Client: What surface does this antibody Fv cover on its target, a HotDog ACOT-type domain-containing protein from the PVC group?

Target: MKTYGHHIIVRQEHLNQYGYLFGGHVLSVIDGLAYIASVRTFPGRNFVTRAIEHAEFMAPARLGDLIEFQFGVERVGITSVVVRVKMFVRCGSCKGTGNLSFDGKIVMVCVDAEGCPVPVERRPAK

Starting design: VH: QVQLQQSGAELAKPGASVNLSCKASGYISDNVKMHWVKQRPGQGLEWIGYIIPSNGYTSYNQQFKDKATLTADKSSSTAYMQLSRLTYEDSSVYYCARPDTRNNPFNDYLDVWGTGTTVTVSS VL: DVLMTQIPLSLPVSLGDQASISCRSSQNLLSLDGGNYLEWYLQKPGQSPKLLIYKGSNRFSGVPDRFSGSGSGTDFTLKISRVEAEDLGVYYCFQTRSKPYTFGSGTKLEIK

Co-folded model of the target and the binder:
């Protein structure tokens, strides 16, 4: 299974009312990462998000924390793929692997130009 | 290879508390769920809950929420379960179990088990 | 809570027989992600449980091919095509679709 990495820093504009990274922003980033994993695994295909399953937010992140995402296609269905995403948090100057703070599965559906589901693995036209 | 070493047998009186330990060794990650499972003598398995040692996140079976307290010491790679207000029904073997994530960081399956700790509650 | 029902509770066999163990859940274990969140474990006498099958039908590494898992949703079956002495013990199904995670009651595979 191919695993990808992505890093961000927690910025002021993404904090909730308690001074922690807003969960809605995390989900926005995760949705983009799920799309990236899908198209890197199946070039030339288009995907839309169908569902988020088994999502757990486990620990807060604060201003200036370094966030690492590890993600990849975990399962390939007929018209869909499942992308697993884990998020790790550490202070910006800290060494080592961060602490797990999010774990979830994103179901991405392969679609045509009209938005209808199509097989992920299909024969090329012509 | 990940190995789980559990603490030795415990003998306790009704109403007391015991603290069980589960030390991970070998190729390990503190970002992996450590599960706890109860087995009464001659009976089946019951899921108690898990803890993630890196962040202290716990998830409990509601039936055990007032019985078991899960903690972890990240520096020693050791997870703990405290059983409180012991009764004769708490006499059981208690297992810890976790995924081995060496080859798949997304592995969720309980493929590594400790050898179990026997707790005997007796007057 | 998801109730996991195993049938039979005791399965006496002769060595070389085929064995079949049923596990039924009170709720659908097939997720929107397309996976069945059902595992099978074997606990031999005096030992810790060992993983045999994950996601309903996938054999764990090192598990002999005489073991096969099948089924989807609420009904699952573990089959052993030719029982050997090392296969004796108690078999448990285990669901991880919904918390609390729950084991079946167990099926004891024993010599007739």

Consultant: Mostly strands rich in charged side chains, plus adjoining loops. All structures and binding effects here are model predictions, not experimental findings. Binder residues carry HC or LC for heavy or light chain; unprefixed residues are the target's. Numbering runs sequentially along each chain.

Client: Say we engineer in HC F106I. Gain, loss, or no real change in binding?

Consultant: A large predicted loss. HC Phe106, in CDR-H3, lies against Met1, Thr3, Gln70, Phe71, Arg84 and Lys86, with a backbone hydrogen bond to Arg84. With isoleucine, no reliable binding arrangement emerges, suggesting this patch needs a broad ring.

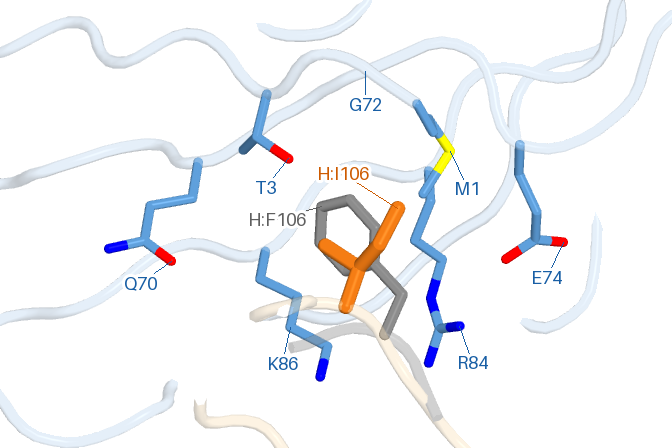
HC F106I near Gln70, Arg84 and Lys86, with the old side chain gray, the new one orange and target residues blue. Here and below, any dashes link polar atoms that lie close in one sampled model; only those that persist from model to model count as bonds in the text.

Client: Is binding increased, decreased or unchanged by HC K33F?

Consultant: Essentially unchanged in the prediction, so the start remains the running best. This CDR-H1 swap trades a salt bridge with Glu56 for packing against Met58, while HC Tyr57 settles against Glu56. The changes may cancel.

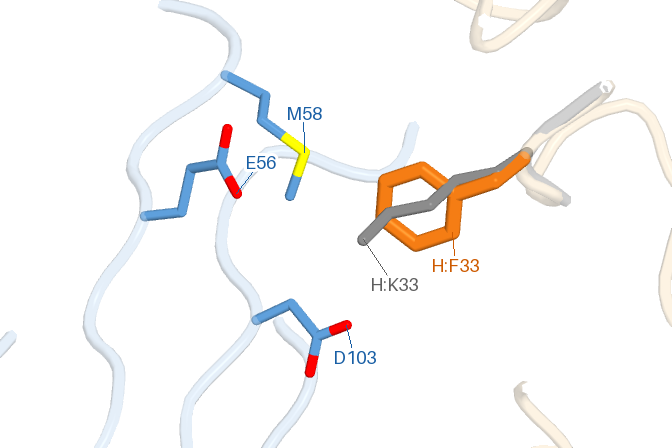
HC K33F with Glu56, Met58 and Asp103.

Client: Does HC D108F with LC Y37F favour or disfavour binding?

Consultant: It strongly disfavours modelled binding, leaving the placement uncertain. HC Asp108 in CDR-H3 forms a salt bridge with Arg84; LC Tyr37 in CDR-L1 rests on His54 and hydrogen-bonds to Lys105. Phenylalanine can make neither polar link, so either swap could be responsible.

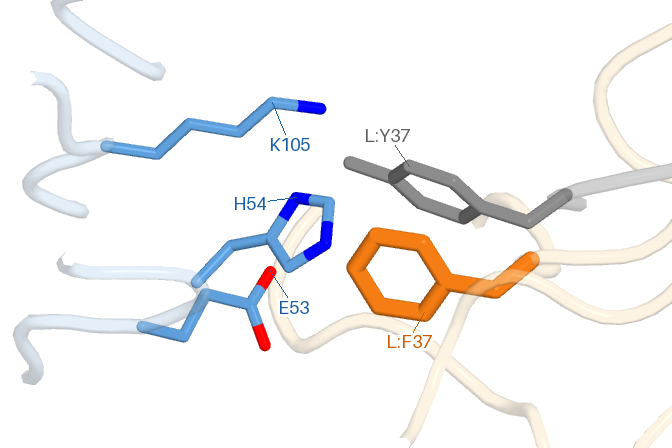
LC Y37F with Glu53, His54 and Lys105.

Client: Would HC N31S plus HC Y57I help or hurt?

Consultant: Hurt, the predictions say. HC Asn31 in CDR-H1 nestles against Phe88, Asn99 and Leu100 and hydrogen-bonds to the Gly98 and Leu100 backbone; serine only grazes this patch. In CDR-H2, isoleucine keeps HC Tyr57's Met58 contact but loses its hydrogen bond to Glu56. The HC Lys33 salt bridge also goes.

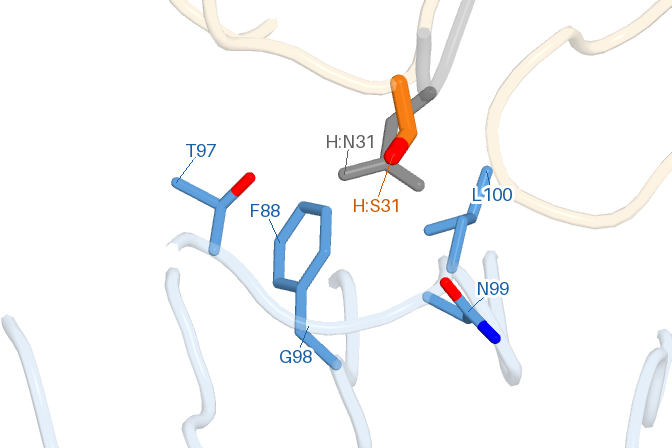
HC N31S with Phe88, Gly98 and Leu100.

Client: Could HC N31T weaken the interaction?

Consultant: Yes, it is expected to weaken it greatly, and no dependable complex appears. Threonine, like serine, probably lacks the reach to replace asparagine's bonds to the target backbone.

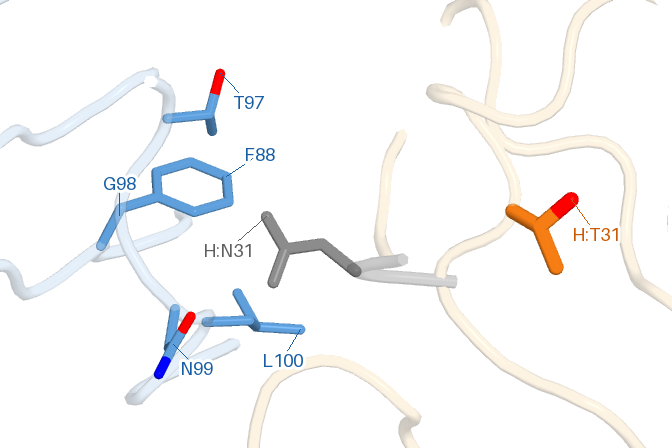
HC N31T overlaid on the earlier pose, with Gly98, Asn99 and Leu100.

Client: How does HC N55Y with HC F106S look?

Consultant: Poor; computed binding deteriorates sharply, with no clear docking. HC Asn55 in CDR-H2 hydrogen-bonds to the Leu100 backbone, and this step removes both its amide and the CDR-H3 ring. Their effects cannot be separated.

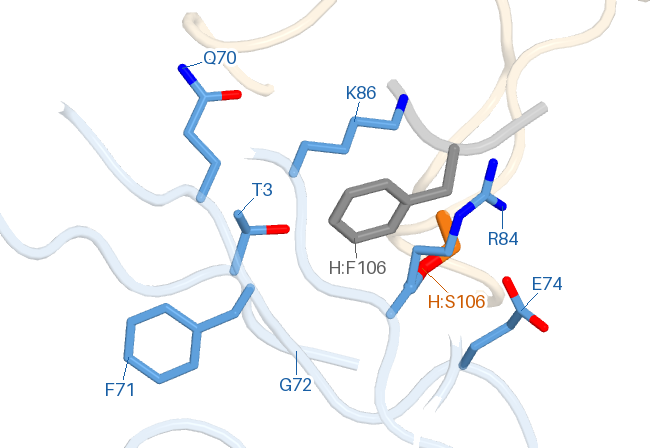
HC F106S with Phe71, Arg84 and Lys86.

Client: Suppose we introduce HC D108Y. Gain, loss, or no real change?

Consultant: A heavy predicted loss, without a trustworthy placement. HC Asp108 sits near the similarly charged Asp103, but its bridge to Arg84 apparently outweighs that repulsion. An aromatic ring may also be too bulky here.

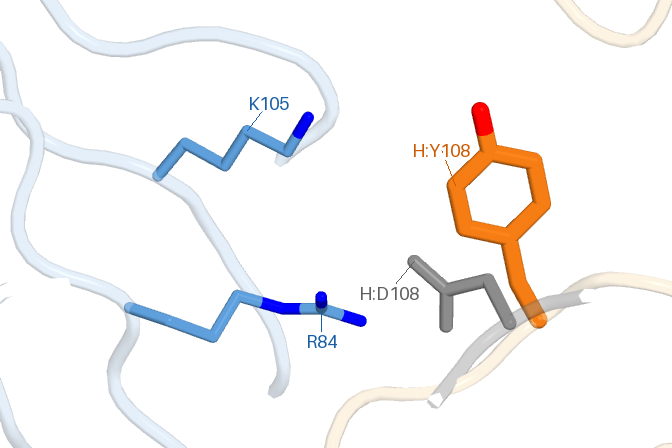
HC D108Y with Arg84 and Lys105.

Client: Classify binding after LC D33Y with LC Y37V: increased, decreased or unchanged?

Consultant: Greatly decreased in the model, with no settled orientation. LC Asp33 in CDR-L1 touches Val82, makes a backbone hydrogen bond with Arg75 and pairs with Lys105. The swaps remove both light-chain groups that bond to Lys105, a plausible cause.

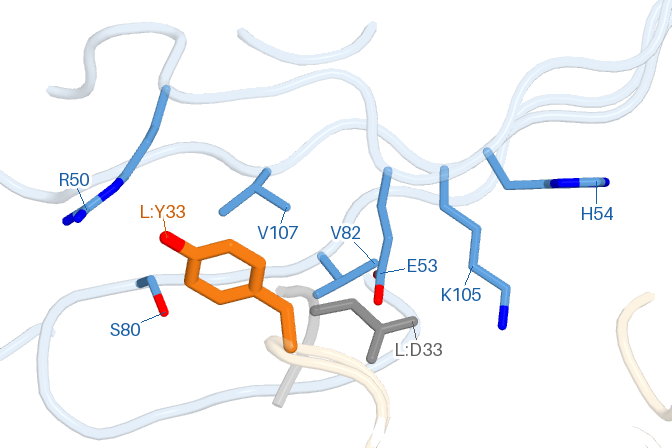
LC D33Y with Val82, Lys105 and Val107.

Client: Does LC Y37G alone favour or disfavour binding?

Consultant: It disfavours predicted binding. Glycine gives up the tyrosine's hold on His54 and Lys105. LC Leu32 and LC Asp33 gain backbone hydrogen bonds with Glu53, apparently too little compensation.

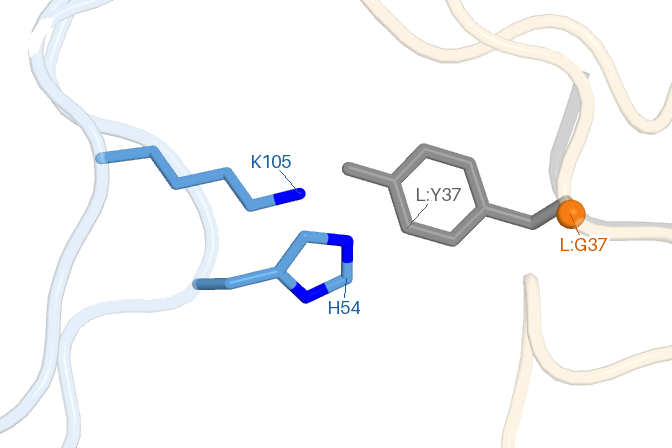
LC Y37G with His54 and Lys105.

Client: Would HC K33Q plus HC F106S help or hurt?

Consultant: Hurt badly, by prediction, leaving no credible complex. Both the lysine that pairs with Glu56 and the CDR-H3 ring go. Since HC K33F tolerates losing that bridge, the ring is the likelier cause, though this step cannot isolate it.

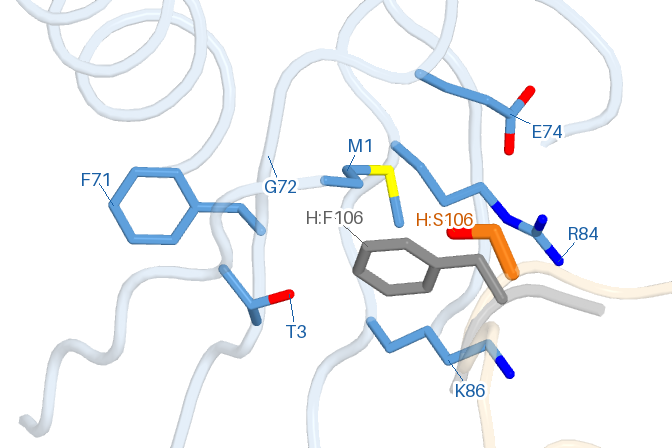
HC F106S overlaid on the earlier pose, with Phe71, Arg84 and Lys86.

Client: Could HC Y57D with LC D33R weaken the interaction?

Consultant: Yes, severe weakening is expected, and the fit is unresolved. Aspartate replaces the tyrosine bonded to Glu56, and arginine replaces the aspartate paired with Lys105. Both could turn attraction into repulsion.

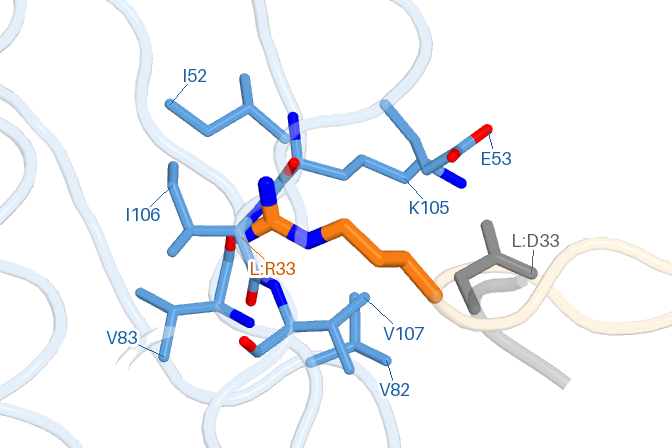
LC D33R overlaid on the earlier pose, with Glu53, Val82 and Lys105.

Client: How does LC K55L look?

Consultant: Promising: predicted binding improves, and this becomes the running best. LC Lys55 in CDR-L2 sits near Lys105, whereas leucine just brushes Arg75. HC Asp108 gains a salt bridge with Lys105 and LC Asp33 one with Arg75, although LC Gly34 loses its backbone bond to Arg75. Removing a positive charge from this basic patch probably eases repulsion.

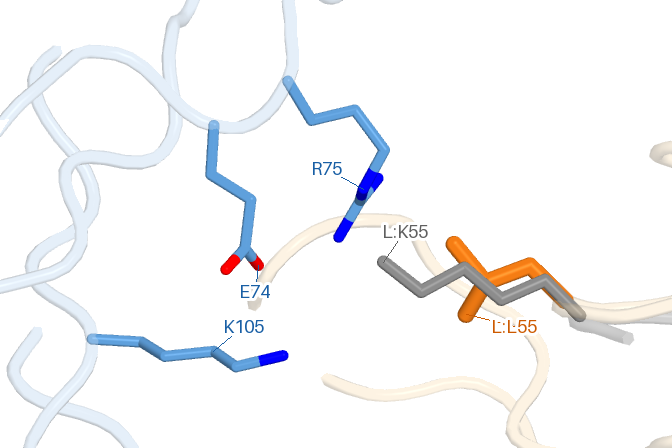
LC K55L with Glu74, Arg75 and Lys105.

Client: Say we add HC Y57D to that design. Gain, loss, or no real change?

Consultant: A large computed loss, with no convincing placement. The ring against Met58 and the hydroxyl bonded to Glu56 disappear, and the new carboxylate probably repels that glutamate.

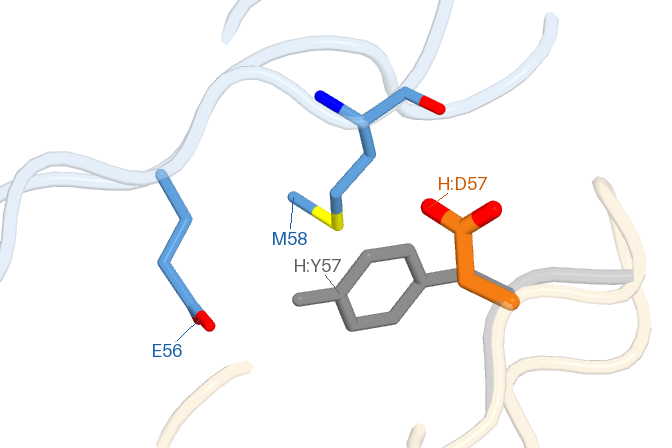
HC Y57D overlaid on the earlier pose, with Glu56 and Met58.

Client: Is binding increased, decreased or unchanged by HC P105G with LC L55N?

Consultant: Decreased, in the model. Glycine keeps the CDR-H3 proline's backbone bond with Lys86, and asparagine still skims Arg75. However, the two newly gained salt bridges vanish, and LC Asp33 returns to Lys105. The swapped residues' own contacts do not explain this; a looser loop might.

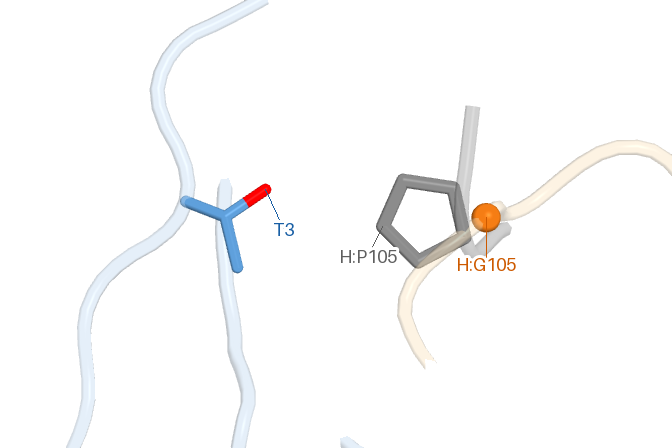
HC P105G with Thr3.

Client: Does HC N104S with HC F106R favour or disfavour binding?

Consultant: It strongly disfavours predicted binding, and no reliable arrangement remains. HC Asn104 in CDR-H3 hardly reaches Met1, so suspicion falls more on replacing the ring with a positive charge beside Arg84 and Lys86.

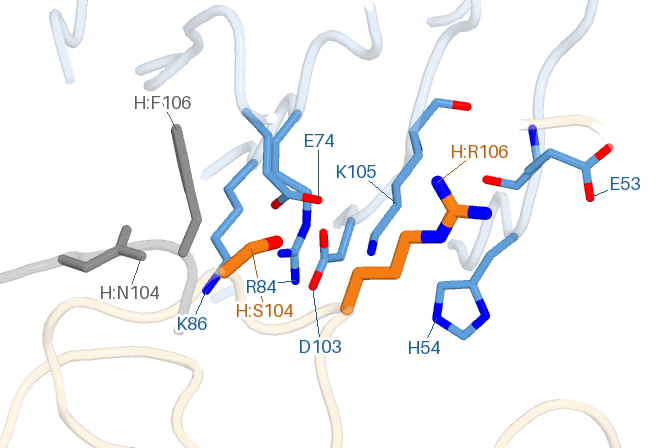
HC F106R and HC N104S overlaid on the earlier pose, with Glu74, Arg84 and Lys86.

Client: Would HC K33V plus HC F106W help or hurt?

Consultant: Help, by prediction; both join LC K55L in the running best. Valine drops the Glu56 bridge and makes no lasting contact. Tryptophan keeps Phe71, Arg84 and Lys86, leaves Met1, and adds Thr3, Gln70 and Glu74 relative to the previous running best. The larger ring plausibly covers this patch better, but neither swap is tested alone.

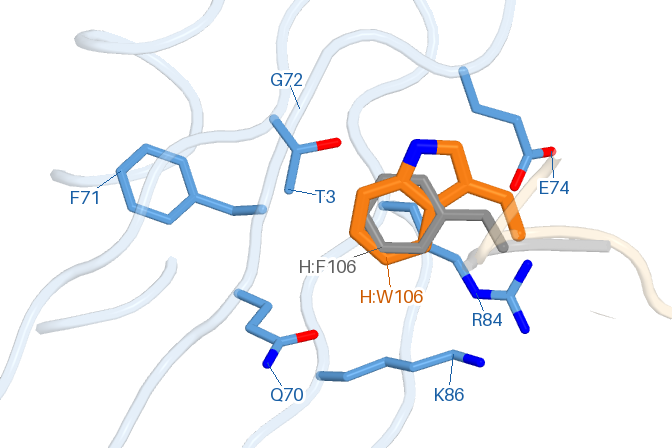
HC F106W with Thr3, Gln70, Glu74, Arg84 and Lys86.

Client: Could LC D33Q weaken the interaction?

Consultant: Yes, modelled binding falls steeply. Glutamine keeps Val82 and reaches Val107 but loses the salt bridge and backbone bond with Arg75. The binder shifts, parting LC Tyr37 from His54 and Lys105, and LC Leu32 from Ala51. The negative charge seems to anchor this loop.

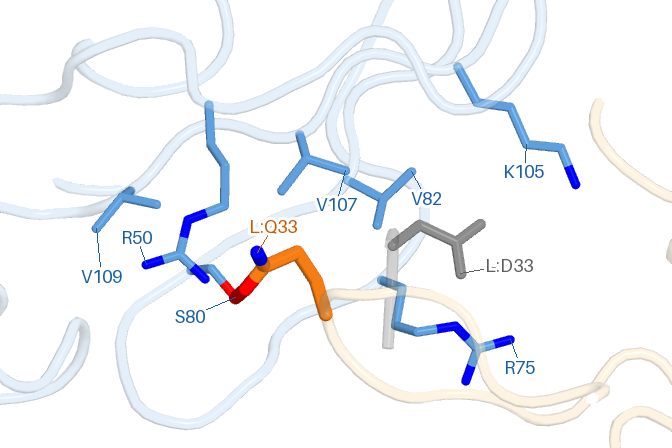
LC D33Q with Arg75, Val82, Lys105 and Val107.

Client: Which design comes out best overall?

Consultant: The one carrying HC K33V, HC F106W and LC K55L. It is predicted to bind far better than the start, with a confidently modelled interface.

Final design: VH: QVQLQQSGAELAKPGASVNLSCKASGYISDNVVMHWVKQRPGQGLEWIGYIIPSNGYTSYNQQFKDKATLTADKSSSTAYMQLSRLTYEDSSVYYCARPDTRNNPWNDYLDVWGTGTTVTVSS VL: DVLMTQIPLSLPVSLGDQASISCRSSQNLLSLDGGNYLEWYLQKPGQSPKLLIYLGSNRFSGVPDRFSGSGSGTDFTLKISRVEAEDLGVYYCFQTRSKPYTFGSGTKLEIK

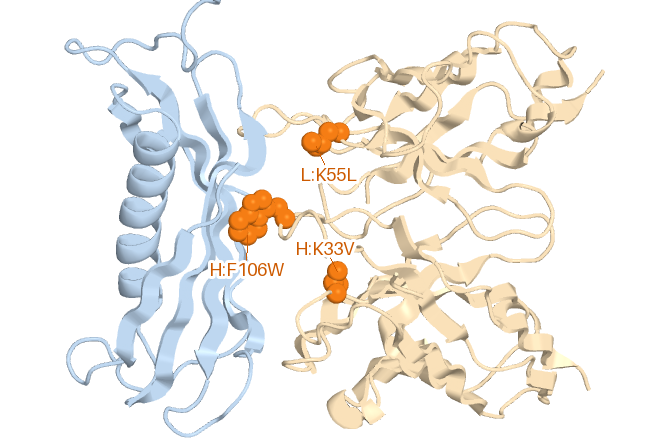
The whole final complex, target pale blue and binder pale orange, with HC K33V, HC F106W and LC K55L as orange spheres.

Client: So what does this target want from a binder?

Consultant: The predictions favour a large aromatic at HC 106, lying against Phe71, Arg84 and Lys86. They favour aspartates at HC 108 and LC 33 to meet Arg84, Lys105 and Arg75, with uncharged leucine at LC 55. Tyrosines at HC 57 and LC 37 supply both packing and hydrogen bonds, while asparagine at HC 31 reaches the backbone of Gly98 and Leu100. HC 33 appears more tolerant.

They argue against non-aromatic replacements at HC 106, removing either aspartate, shortening HC Asn31, placing positive charge beside Lys105, or pointing an acid at Glu56.